Scientist: What is the target?

Colleague: It is a pyridoxamine 5'-phosphate oxidase family protein from Chenggangzhangella methanolivorans, possibly just one domain. The site spans several strands and the neighboring helices and loops.

Scientist: The target sequence is: MSSTSDIDRLHDLVEEIAVCMLTSKSGASLRARPMHAKLDRATGEISFLTDVRHHKDEEIAADPEVCLAFASPKGQDYVSISGRARVSNDRAAIKARFNEMAKVWFPGGPEDANVRLLVVDPHAGEFWDGKSNPVAVAFEIAKARLSEERPDLGENRKVAMGGRR

The starting design, a 65-residue minibinder, is: SREGMLRFARRSRDQVDRMKRAGQSGEYILVFIMLVNDEADAAKAAGQELMDEIFAEALAEKRAR

The two are predicted to dock like this:
């Protein structure tokens, strides 16, 4: 919570790795696909340019909980972020993310009928950067109130219990 | 250089075309498209304005065919 340096490091890793596997519910199963993340450090939101024809909005409407898994292809850096997703048609936000090469897929540009933004609001995260033990990051709150029955806490295992959060 | 930037843009355009012909998913193709914009060494050296001009030129060549 008050670990600003941990949040900054998690954000640095997200921007450095850029591509994650986004896992979501698809019927009775979980499915993951690669997606290119953009982080808004002011809000903590992570967004993805997406195509409404890929049916992500239906999956998200059914269950908005997602996991973003980042793995550095050349290093030993990893990030896991749990959050809730929503699909946005905010044209200003889409335009801010849009680039000229994207017109090869969305010929209408930022106003293309099919382009959308998938926006994820994180509520939990964890990172491994090869330099230290894994670090858990709480983004707000009401993370799972995990088991409160045992007081014995492992050293590298933090229960991000909002016991008093 | 401008010549190197155009080569990069053309290779990127051609790669998207190959991925489409191979039946790759749109989600995966979109990742490549976004990475092209992020990873252009020429964009880092020349600035985004020039890279936008270079990509537009490469895309216009494709349309003329």
């Amino acid at each position: 919570m008050s670990s600003t340096s941990d949040i900054d490091r998690l954000h640095d890793l997200v921007e450095e790795i850029a591509v994650c596997m986004l896992t979501s519910k698809s019927g009775a199963s979980l499915r993951a696909r690669p997606m290119h993340a953009k982080l808004d450090r002011a809000t903590g939101e992570i967004s993805f340019l997406t195509d409404v024809r890929h049916h992500k909005d239906e999956e998200i409407a059914a269950d908005p909980e997602v996991c973003l898994a980042f793995a550095s292809p050349k290093g030993q850096d990893y990030v896991s972020i749990s959050g809730r997703a929503r699909v946005s048609n905010d044209r200003a936000a889409i335009k801010a993310r849009f680039n000229e090469m994207a017109k090869v897929w969305f010929p209408g540009g930022p106003e293309d009928a099919n382009v959308r933004l998938l926006v994820v609001d994180p509520h939990a995260g964890e990172f491994w950067d090869g330099k230290s033990n894994p670090v858990a990051v709480a983004f707000e709150i009401a993370k799972a109130r995990l088991s409160e029955e045992r007081p014995d806490l492992g050293e590298n295992r933090k229960v991000a219990m909002g016991g008093r959060r | 250089s401008r010549e190197g930037m155009l080569r990069f843009a053309r290779r990127s355009r051609d790669q998207v075309d190959r991925m489409k012909r191979a039946g790759q998913s749109g989600e995966y193709i979109l990742v490549f498209i976004m990475l092209v914009n992020d990873e252009a060494d020429a964009a880092k050296a020349a600035g985004q304005e020039l890279m936008d001009e270079i990509f537009a030129e490469a895309l216009a060549e494709k349309r003329a065919r």

How do they meet?

Colleague: Every structure and binding effect we discuss is computed, not measured in a laboratory. The binder's second helix runs across the site, reaching target Arg33, His36 and Lys56 and the stretch from Asn99 to Phe106. Its first and third helices also touch that stretch.

Scientist: Each design builds on, and is compared with, the best design so far. What does p.Asn37Gln + p.Phe55Leu do?

Colleague: It gives a predicted gain, and both mutations are kept. Gln37, in the second helix, retains asparagine's contact with target Asn99, and its longer side chain also reaches Met101 and hydrogen-bonds to its backbone. Leu55, in the third helix, gives up phenylalanine's contacts with target Glu100 and Met101. The new bond may help, but neither mutation can be credited alone.

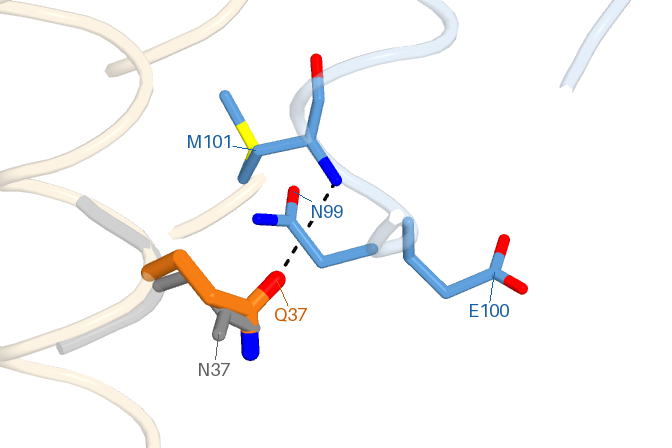
The p.Asn37Gln mutation beside target Asn99, Glu100 and Met101, with the old side chain gray, the new one orange and target residues blue. Here and below, any dashes link polar atoms that lie close in one sampled model; the text goes by what most predictions agree on, which may be fewer bonds.

Scientist: What about p.Asp38Gly?

Colleague: That is a large predicted loss. Binder Asp38, in the second helix, hydrogen-bonds to target His36 and forms a salt bridge with target Lys38. Glycine can do neither and tends to loosen helices. The binder can no longer be placed reliably.

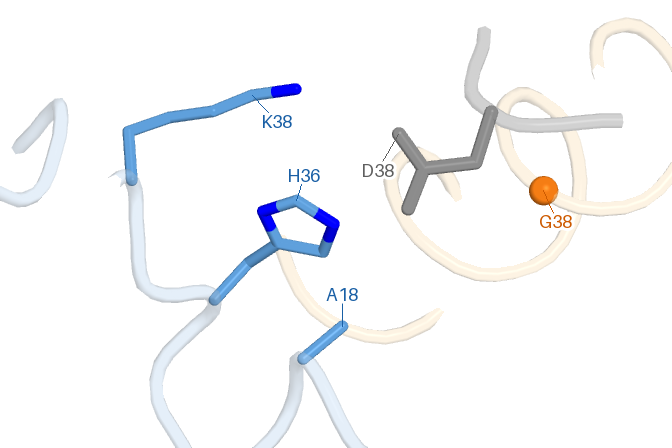
The p.Asp38Gly variant laid onto the earlier pose, near target Ala18, His36 and Lys38.

Scientist: And p.Asp38Val?

Colleague: It too is predicted to be very harmful, with an uncertain placement. Valine supplies a side chain but no charge or hydrogen-bonding group, which suggests that target His36 and Lys38 need a polar partner.

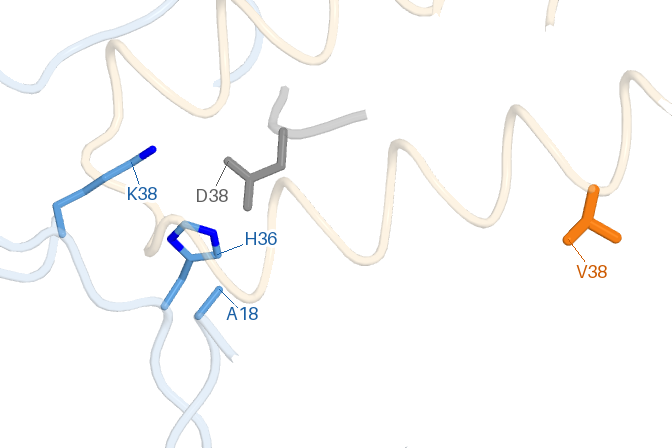
The p.Asp38Val variant laid onto the earlier pose, near target Ala18, His36 and Lys38.

Scientist: How does p.Lys62Arg fare?

Colleague: It is predicted to be harmless but no real help, so lysine stays. Both side chains are positive, and neither touches the target consistently from this spot in the third helix.

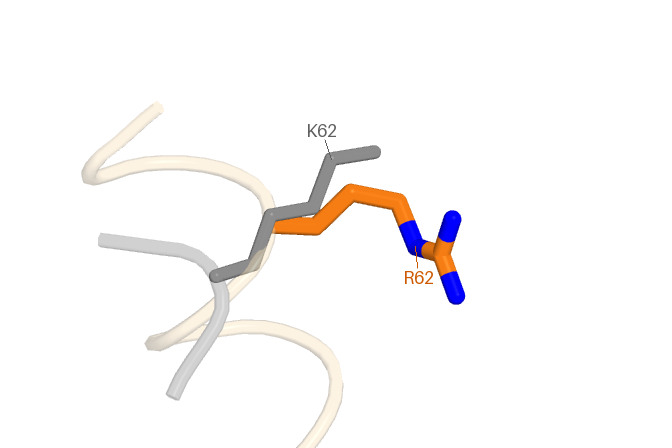
The p.Lys62Arg mutation, with the old binder laid onto the new pose and no target residue close enough to draw.

Scientist: What happens with p.Glu27Val?

Colleague: A large loss is predicted. Binder Glu27, in the second helix, lies against target Arg33 and His54 and forms a salt bridge with Lys56. Valine is short and uncharged, probably a poor match for that positive patch, and no dependable binding arrangement emerges.

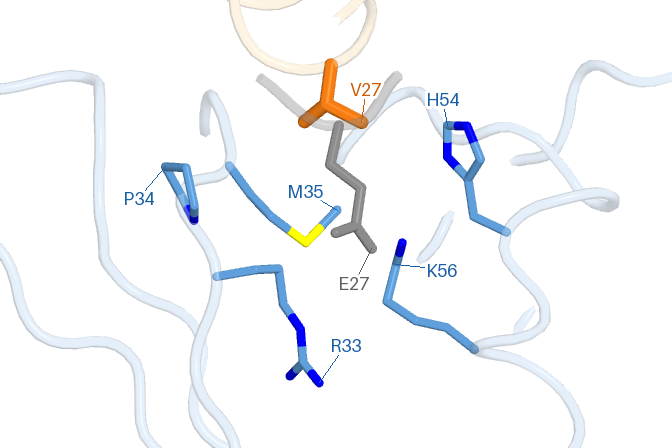
The p.Glu27Val variant laid onto the earlier pose, near target Arg33, His54 and Lys56.

Scientist: And p.Gly26Met + p.Asp38Thr?

Colleague: The pair is predicted to be very harmful, leaving the binder's position in doubt. Binder Gly26 only grazes target His54 and Trp105, and methionine might crowd them. Thr38 lacks the charge for the salt bridge to target Lys38. Either mutation could be responsible.

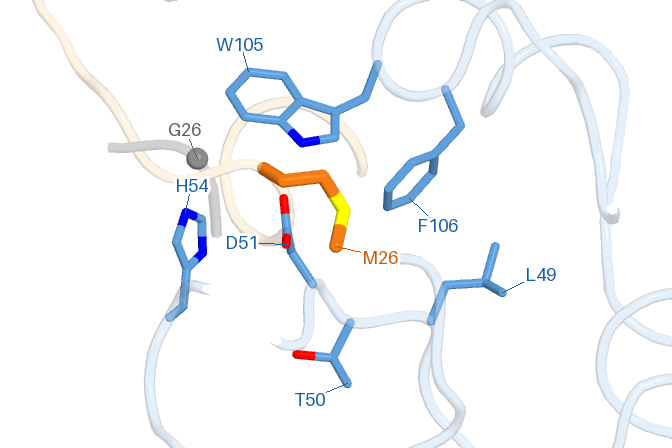
The p.Gly26Met mutation near target His54, Trp105 and Phe106.

Scientist: What does p.Leu30Met do?

Colleague: The prediction is essentially unchanged, and leucine stays. Both residues rest against target Trp105 and Phe106 from the second helix, so this aromatic patch seems to accept either similarly sized hydrophobic side chain.

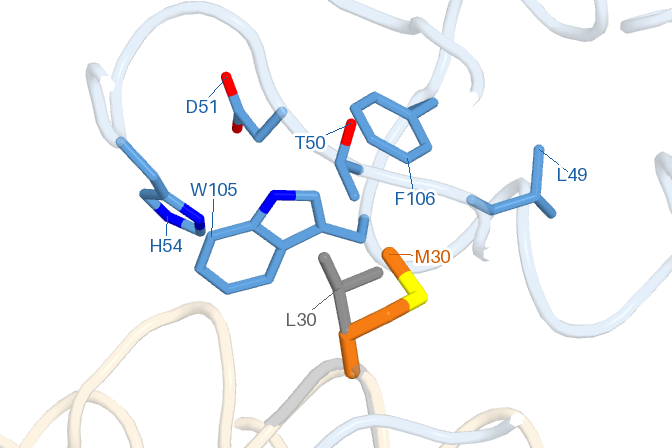
The p.Leu30Met mutation beside target Trp105 and Phe106.

Scientist: How about p.Gln37Arg?

Colleague: It brings a large predicted loss, and the modelled complex becomes unreliable. Binder Gln37 fits against target Asn99 and Met101 and bonds to the backbone there. Arginine is longer and positive, and may be unable to reproduce that fit.

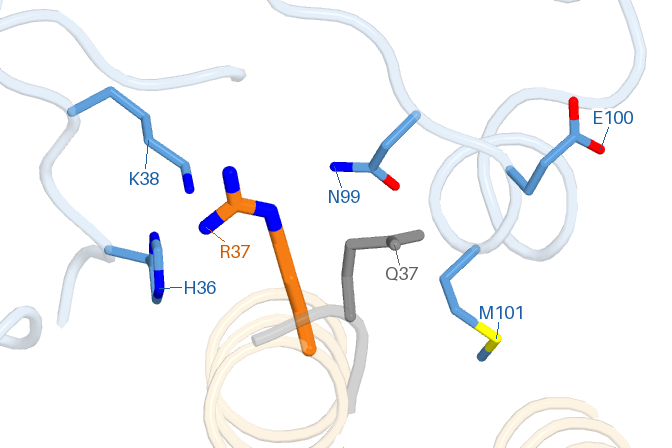
The p.Gln37Arg variant laid onto the earlier pose, near target Asn99, Glu100 and Met101.

Scientist: And p.Gln48His?

Colleague: This one is predicted to be helpful and joins the best design so far. Neither residue makes lasting target contact from this binder loop. Elsewhere, binder Leu55 now meets target Glu100 and Met101, and Leu59 meets Val104. The loop may seat the third helix better, though the contacts don't show how.

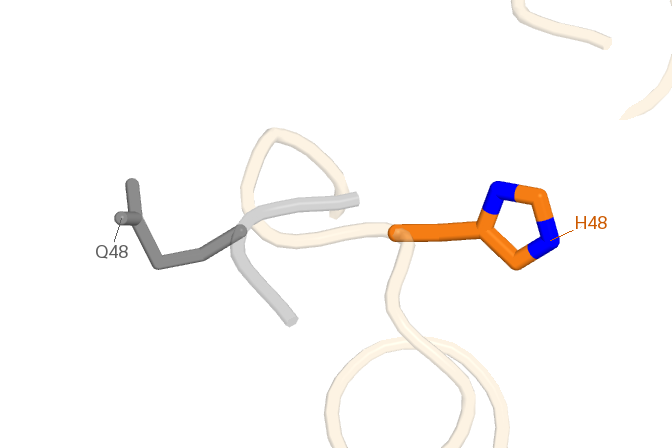
The p.Gln48His mutation, with the old binder laid onto the new pose and no target residue close enough to draw.

Scientist: What comes of p.Gln37Met?

Colleague: It is a predicted loss. In the best design so far, Gln37 hydrogen-bonds to the backbone of target Glu100 and Met101. Methionine's side chain cannot, and it lies against Phe98 and Asn99 instead, bonding to Asn99 through its own backbone. The binder shifts, with its Val16 moving from target Val104 to Trp105 and its Glu27 leaving Arg33. The amide may help hold the binder in register.

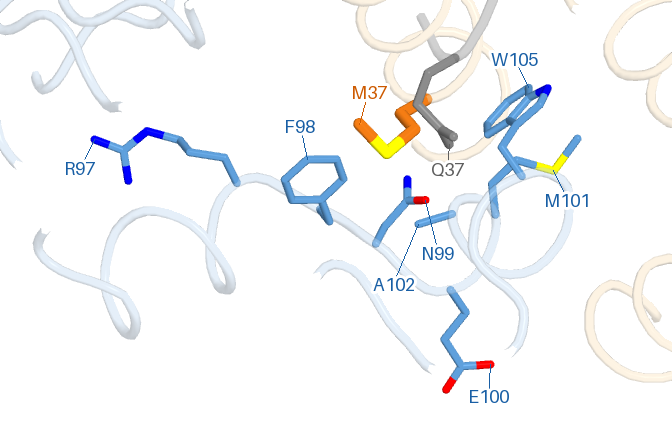
The p.Gln37Met mutation near target Phe98, Asn99, Glu100 and Met101.

Scientist: And p.Glu27Gln + p.Asp52Lys?

Colleague: Together they give a large predicted loss. Neutral Gln27 touches target Met35 in place of Arg33, His54 and Lys56. In the third helix, Asp52 brushes target Glu100, while Lys52 finds no stable partner. The missing salt bridge is a plausible cause, although the two effects can't be separated.

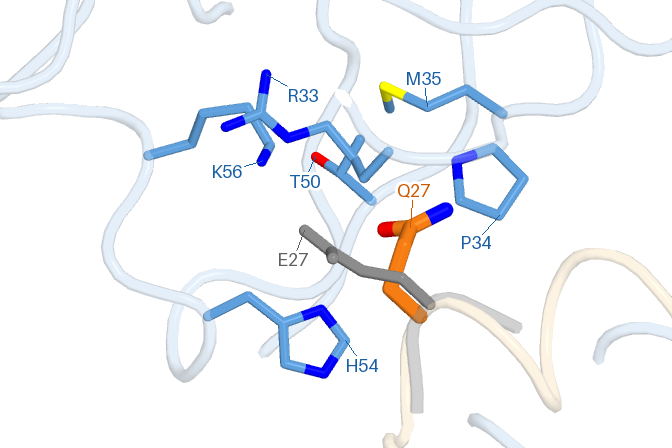
The p.Glu27Gln mutation near target Arg33, Met35, His54 and Lys56.

Scientist: What about p.Glu27Thr + p.Ile33Phe?

Colleague: That combination is predicted to be very harmful, with no trustworthy placement. Threonine removes the charge facing target Lys56. Binder Ile33, in the second helix, nestles against target Met101, Val104 and Trp105, where phenylalanine may be too bulky. Either or both could be to blame.

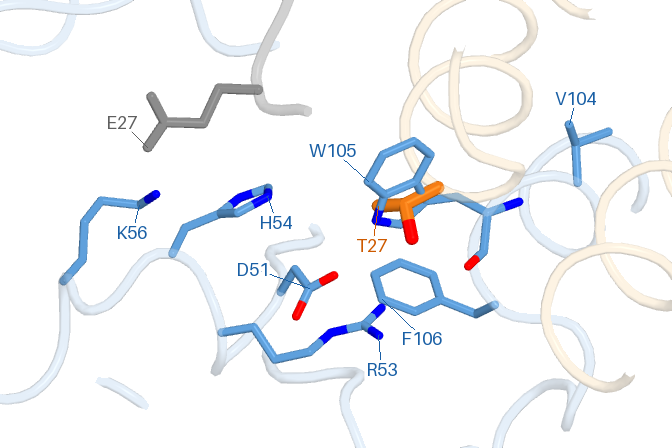
The p.Glu27Thr substitution, with the variant laid onto the earlier pose, near target His54, Lys56 and Trp105.

Scientist: How does p.Arg13Phe fare?

Colleague: It produces a large predicted gain and is carried forward. Arg13, in the first helix, has no persistent target contact, whereas phenylalanine settles against target Met101 and Val104, probably covering more of their hydrophobic surface. The third helix gains too: binder Asp52 meets target Glu100, Leu59 meets Lys103, and Arg63 hydrogen-bonds to the backbone of Val104.

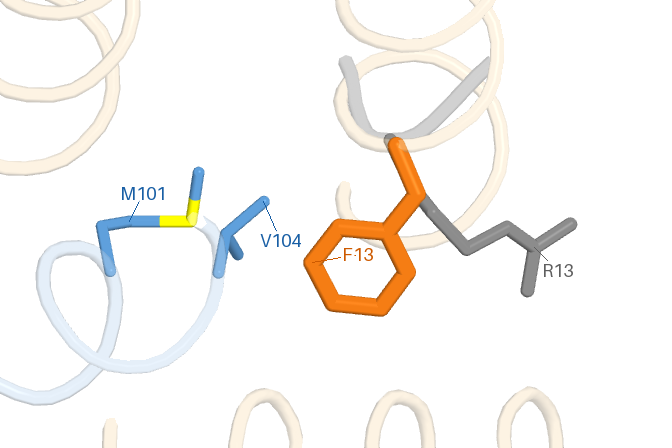
The p.Arg13Phe mutation beside target Met101 and Val104.

Scientist: And p.Ala56Leu?

Colleague: The predicted loss is large. Leucine presses against target Glu100, which binder Ala56 only skims. Meanwhile its third-helix neighbors lose contacts: Leu55 with target Glu100, Leu59 with Lys103, and Arg63 with the Val104 backbone. The extra bulk probably props the helix away.

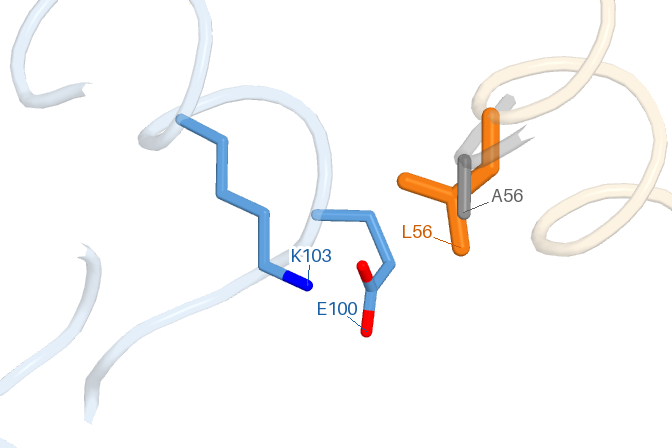
The p.Ala56Leu mutation near target Glu100 and Lys103.

Scientist: What does p.Asp38Leu do?

Colleague: It is predicted to be very harmful. Leucine loses the bonds to target His36 and Lys38 and makes no lasting contact in return. It suits helices well, so the missing carboxylate is the likeliest explanation, as with glycine and valine.

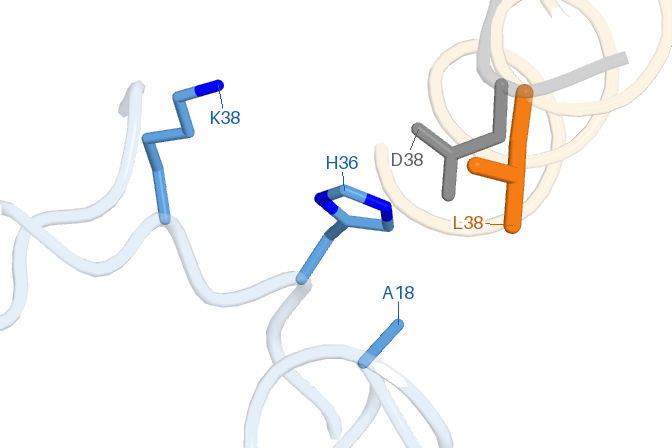
The p.Asp38Leu mutation near target Ala18, His36 and Lys38.

Scientist: And p.Ile33Val?

Colleague: There is a large predicted loss. Valine, one carbon smaller, still touches target Met101 and Val104 but no longer reaches Trp105, and binder Met34 loses target Ala102. This hydrophobic spot apparently needs to be filled closely.

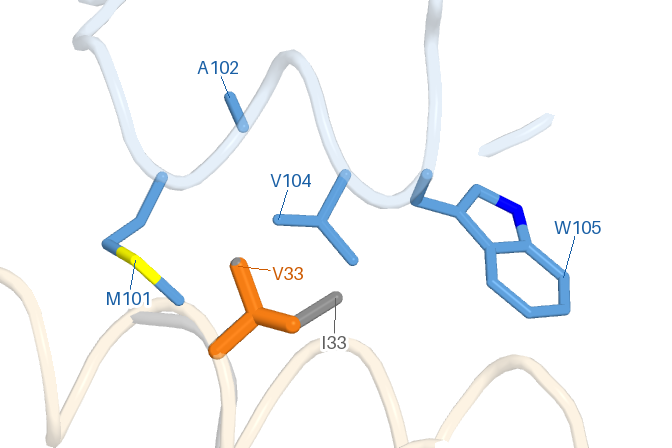
The p.Ile33Val mutation beside target Met101, Ala102, Val104 and Trp105.

Scientist: How about p.Val31Trp?

Colleague: The mutation is predicted to be very harmful. From the second helix, tryptophan touches the same target residues as valine: Val19, Pro34 and Met35. Binder Leu30 even gains contact with target Thr50, and Asp38 lies closer against His36. The contacts don't explain the result, though the big ring may strain the fit.

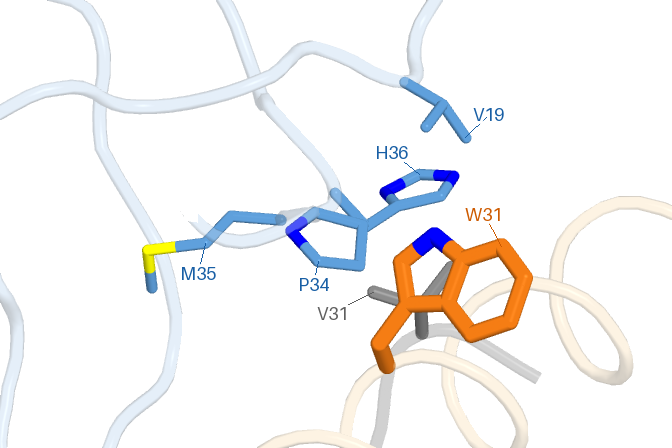
The p.Val31Trp mutation beside target Val19, Pro34, Met35 and His36.

Scientist: What happens with p.Glu27Lys + p.Asp52Glu?

Colleague: They bring a large predicted loss. Glu27 at this stage forms salt bridges with both target Arg33 and Lys56. Lysine keeps the His54 contact and pairs with target Glu58, but puts positive charge beside Arg33. Glu52 has less contact with target Glu100 than aspartate does, and binder Arg63 loses its bond to Val104. The charge reversal is the likelier cause, though it isn't isolated.

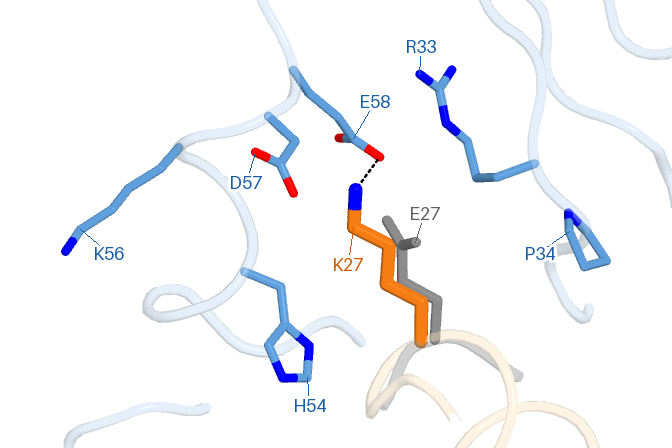
The p.Glu27Lys mutation near target Arg33, His54, Lys56 and Glu58.

Scientist: And p.Val31Glu + p.Gln37Glu?

Colleague: A large loss is predicted, with no clear way for the binder to sit. Glu31 would bring charge to the nonpolar patch of target Val19, Pro34 and Met35. Glu37 keeps glutamine's shape but cannot ordinarily donate hydrogen bonds to the target backbone, and would lie near negative Glu100. Either could matter.

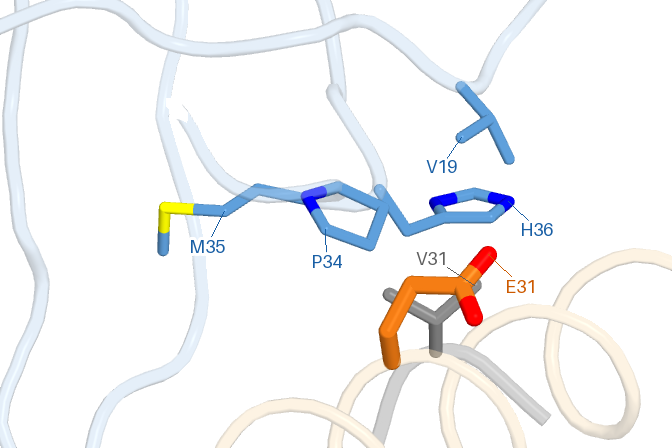
The p.Val31Glu mutation near target Val19, Pro34, Met35 and His36.

Scientist: Which design comes out best overall?

Colleague: The one carrying p.Arg13Phe + p.Asn37Gln + p.Gln48His + p.Phe55Leu. It shows a large predicted gain over the start, and its interface is modelled with confidence.

Its sequence is: SREGMLRFARRSFDQVDRMKRAGQSGEYILVFIMLVQDEADAAKAAGHELMDEILAEALAEKRAR

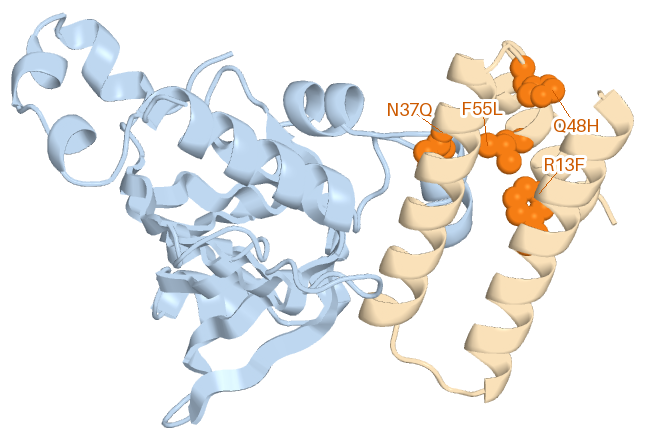
The whole final complex, with the target pale blue, the binder pale orange and side chains that differ from the start as orange spheres.

Scientist: So what does this target want from a binder?

Colleague: The predictions favor a snug hydrophobic center with well-matched polar anchors. On the binder, that means Phe13 against target Met101 and Val104, Ile33 reaching those and Trp105, leucine or methionine at 30 against Trp105 and Phe106, and compact Val31 against Val19, Pro34 and Met35. The favored anchors are negative Glu27 facing target Arg33 and Lys56, negative Asp38 facing His36 and Lys38, and the neutral amide of Gln37 bonding to the backbone of Glu100 and Met101. A small residue at 56 seems to let the third helix lie close, and histidine is preferred to glutamine at loop position 48, perhaps indirectly.

The predictions argue against removing the negative charge at 27 or 38, replacing the amide at 37, shrinking 33, or adding bulk at 31 or 56, even when a larger side chain appears to offer more contact.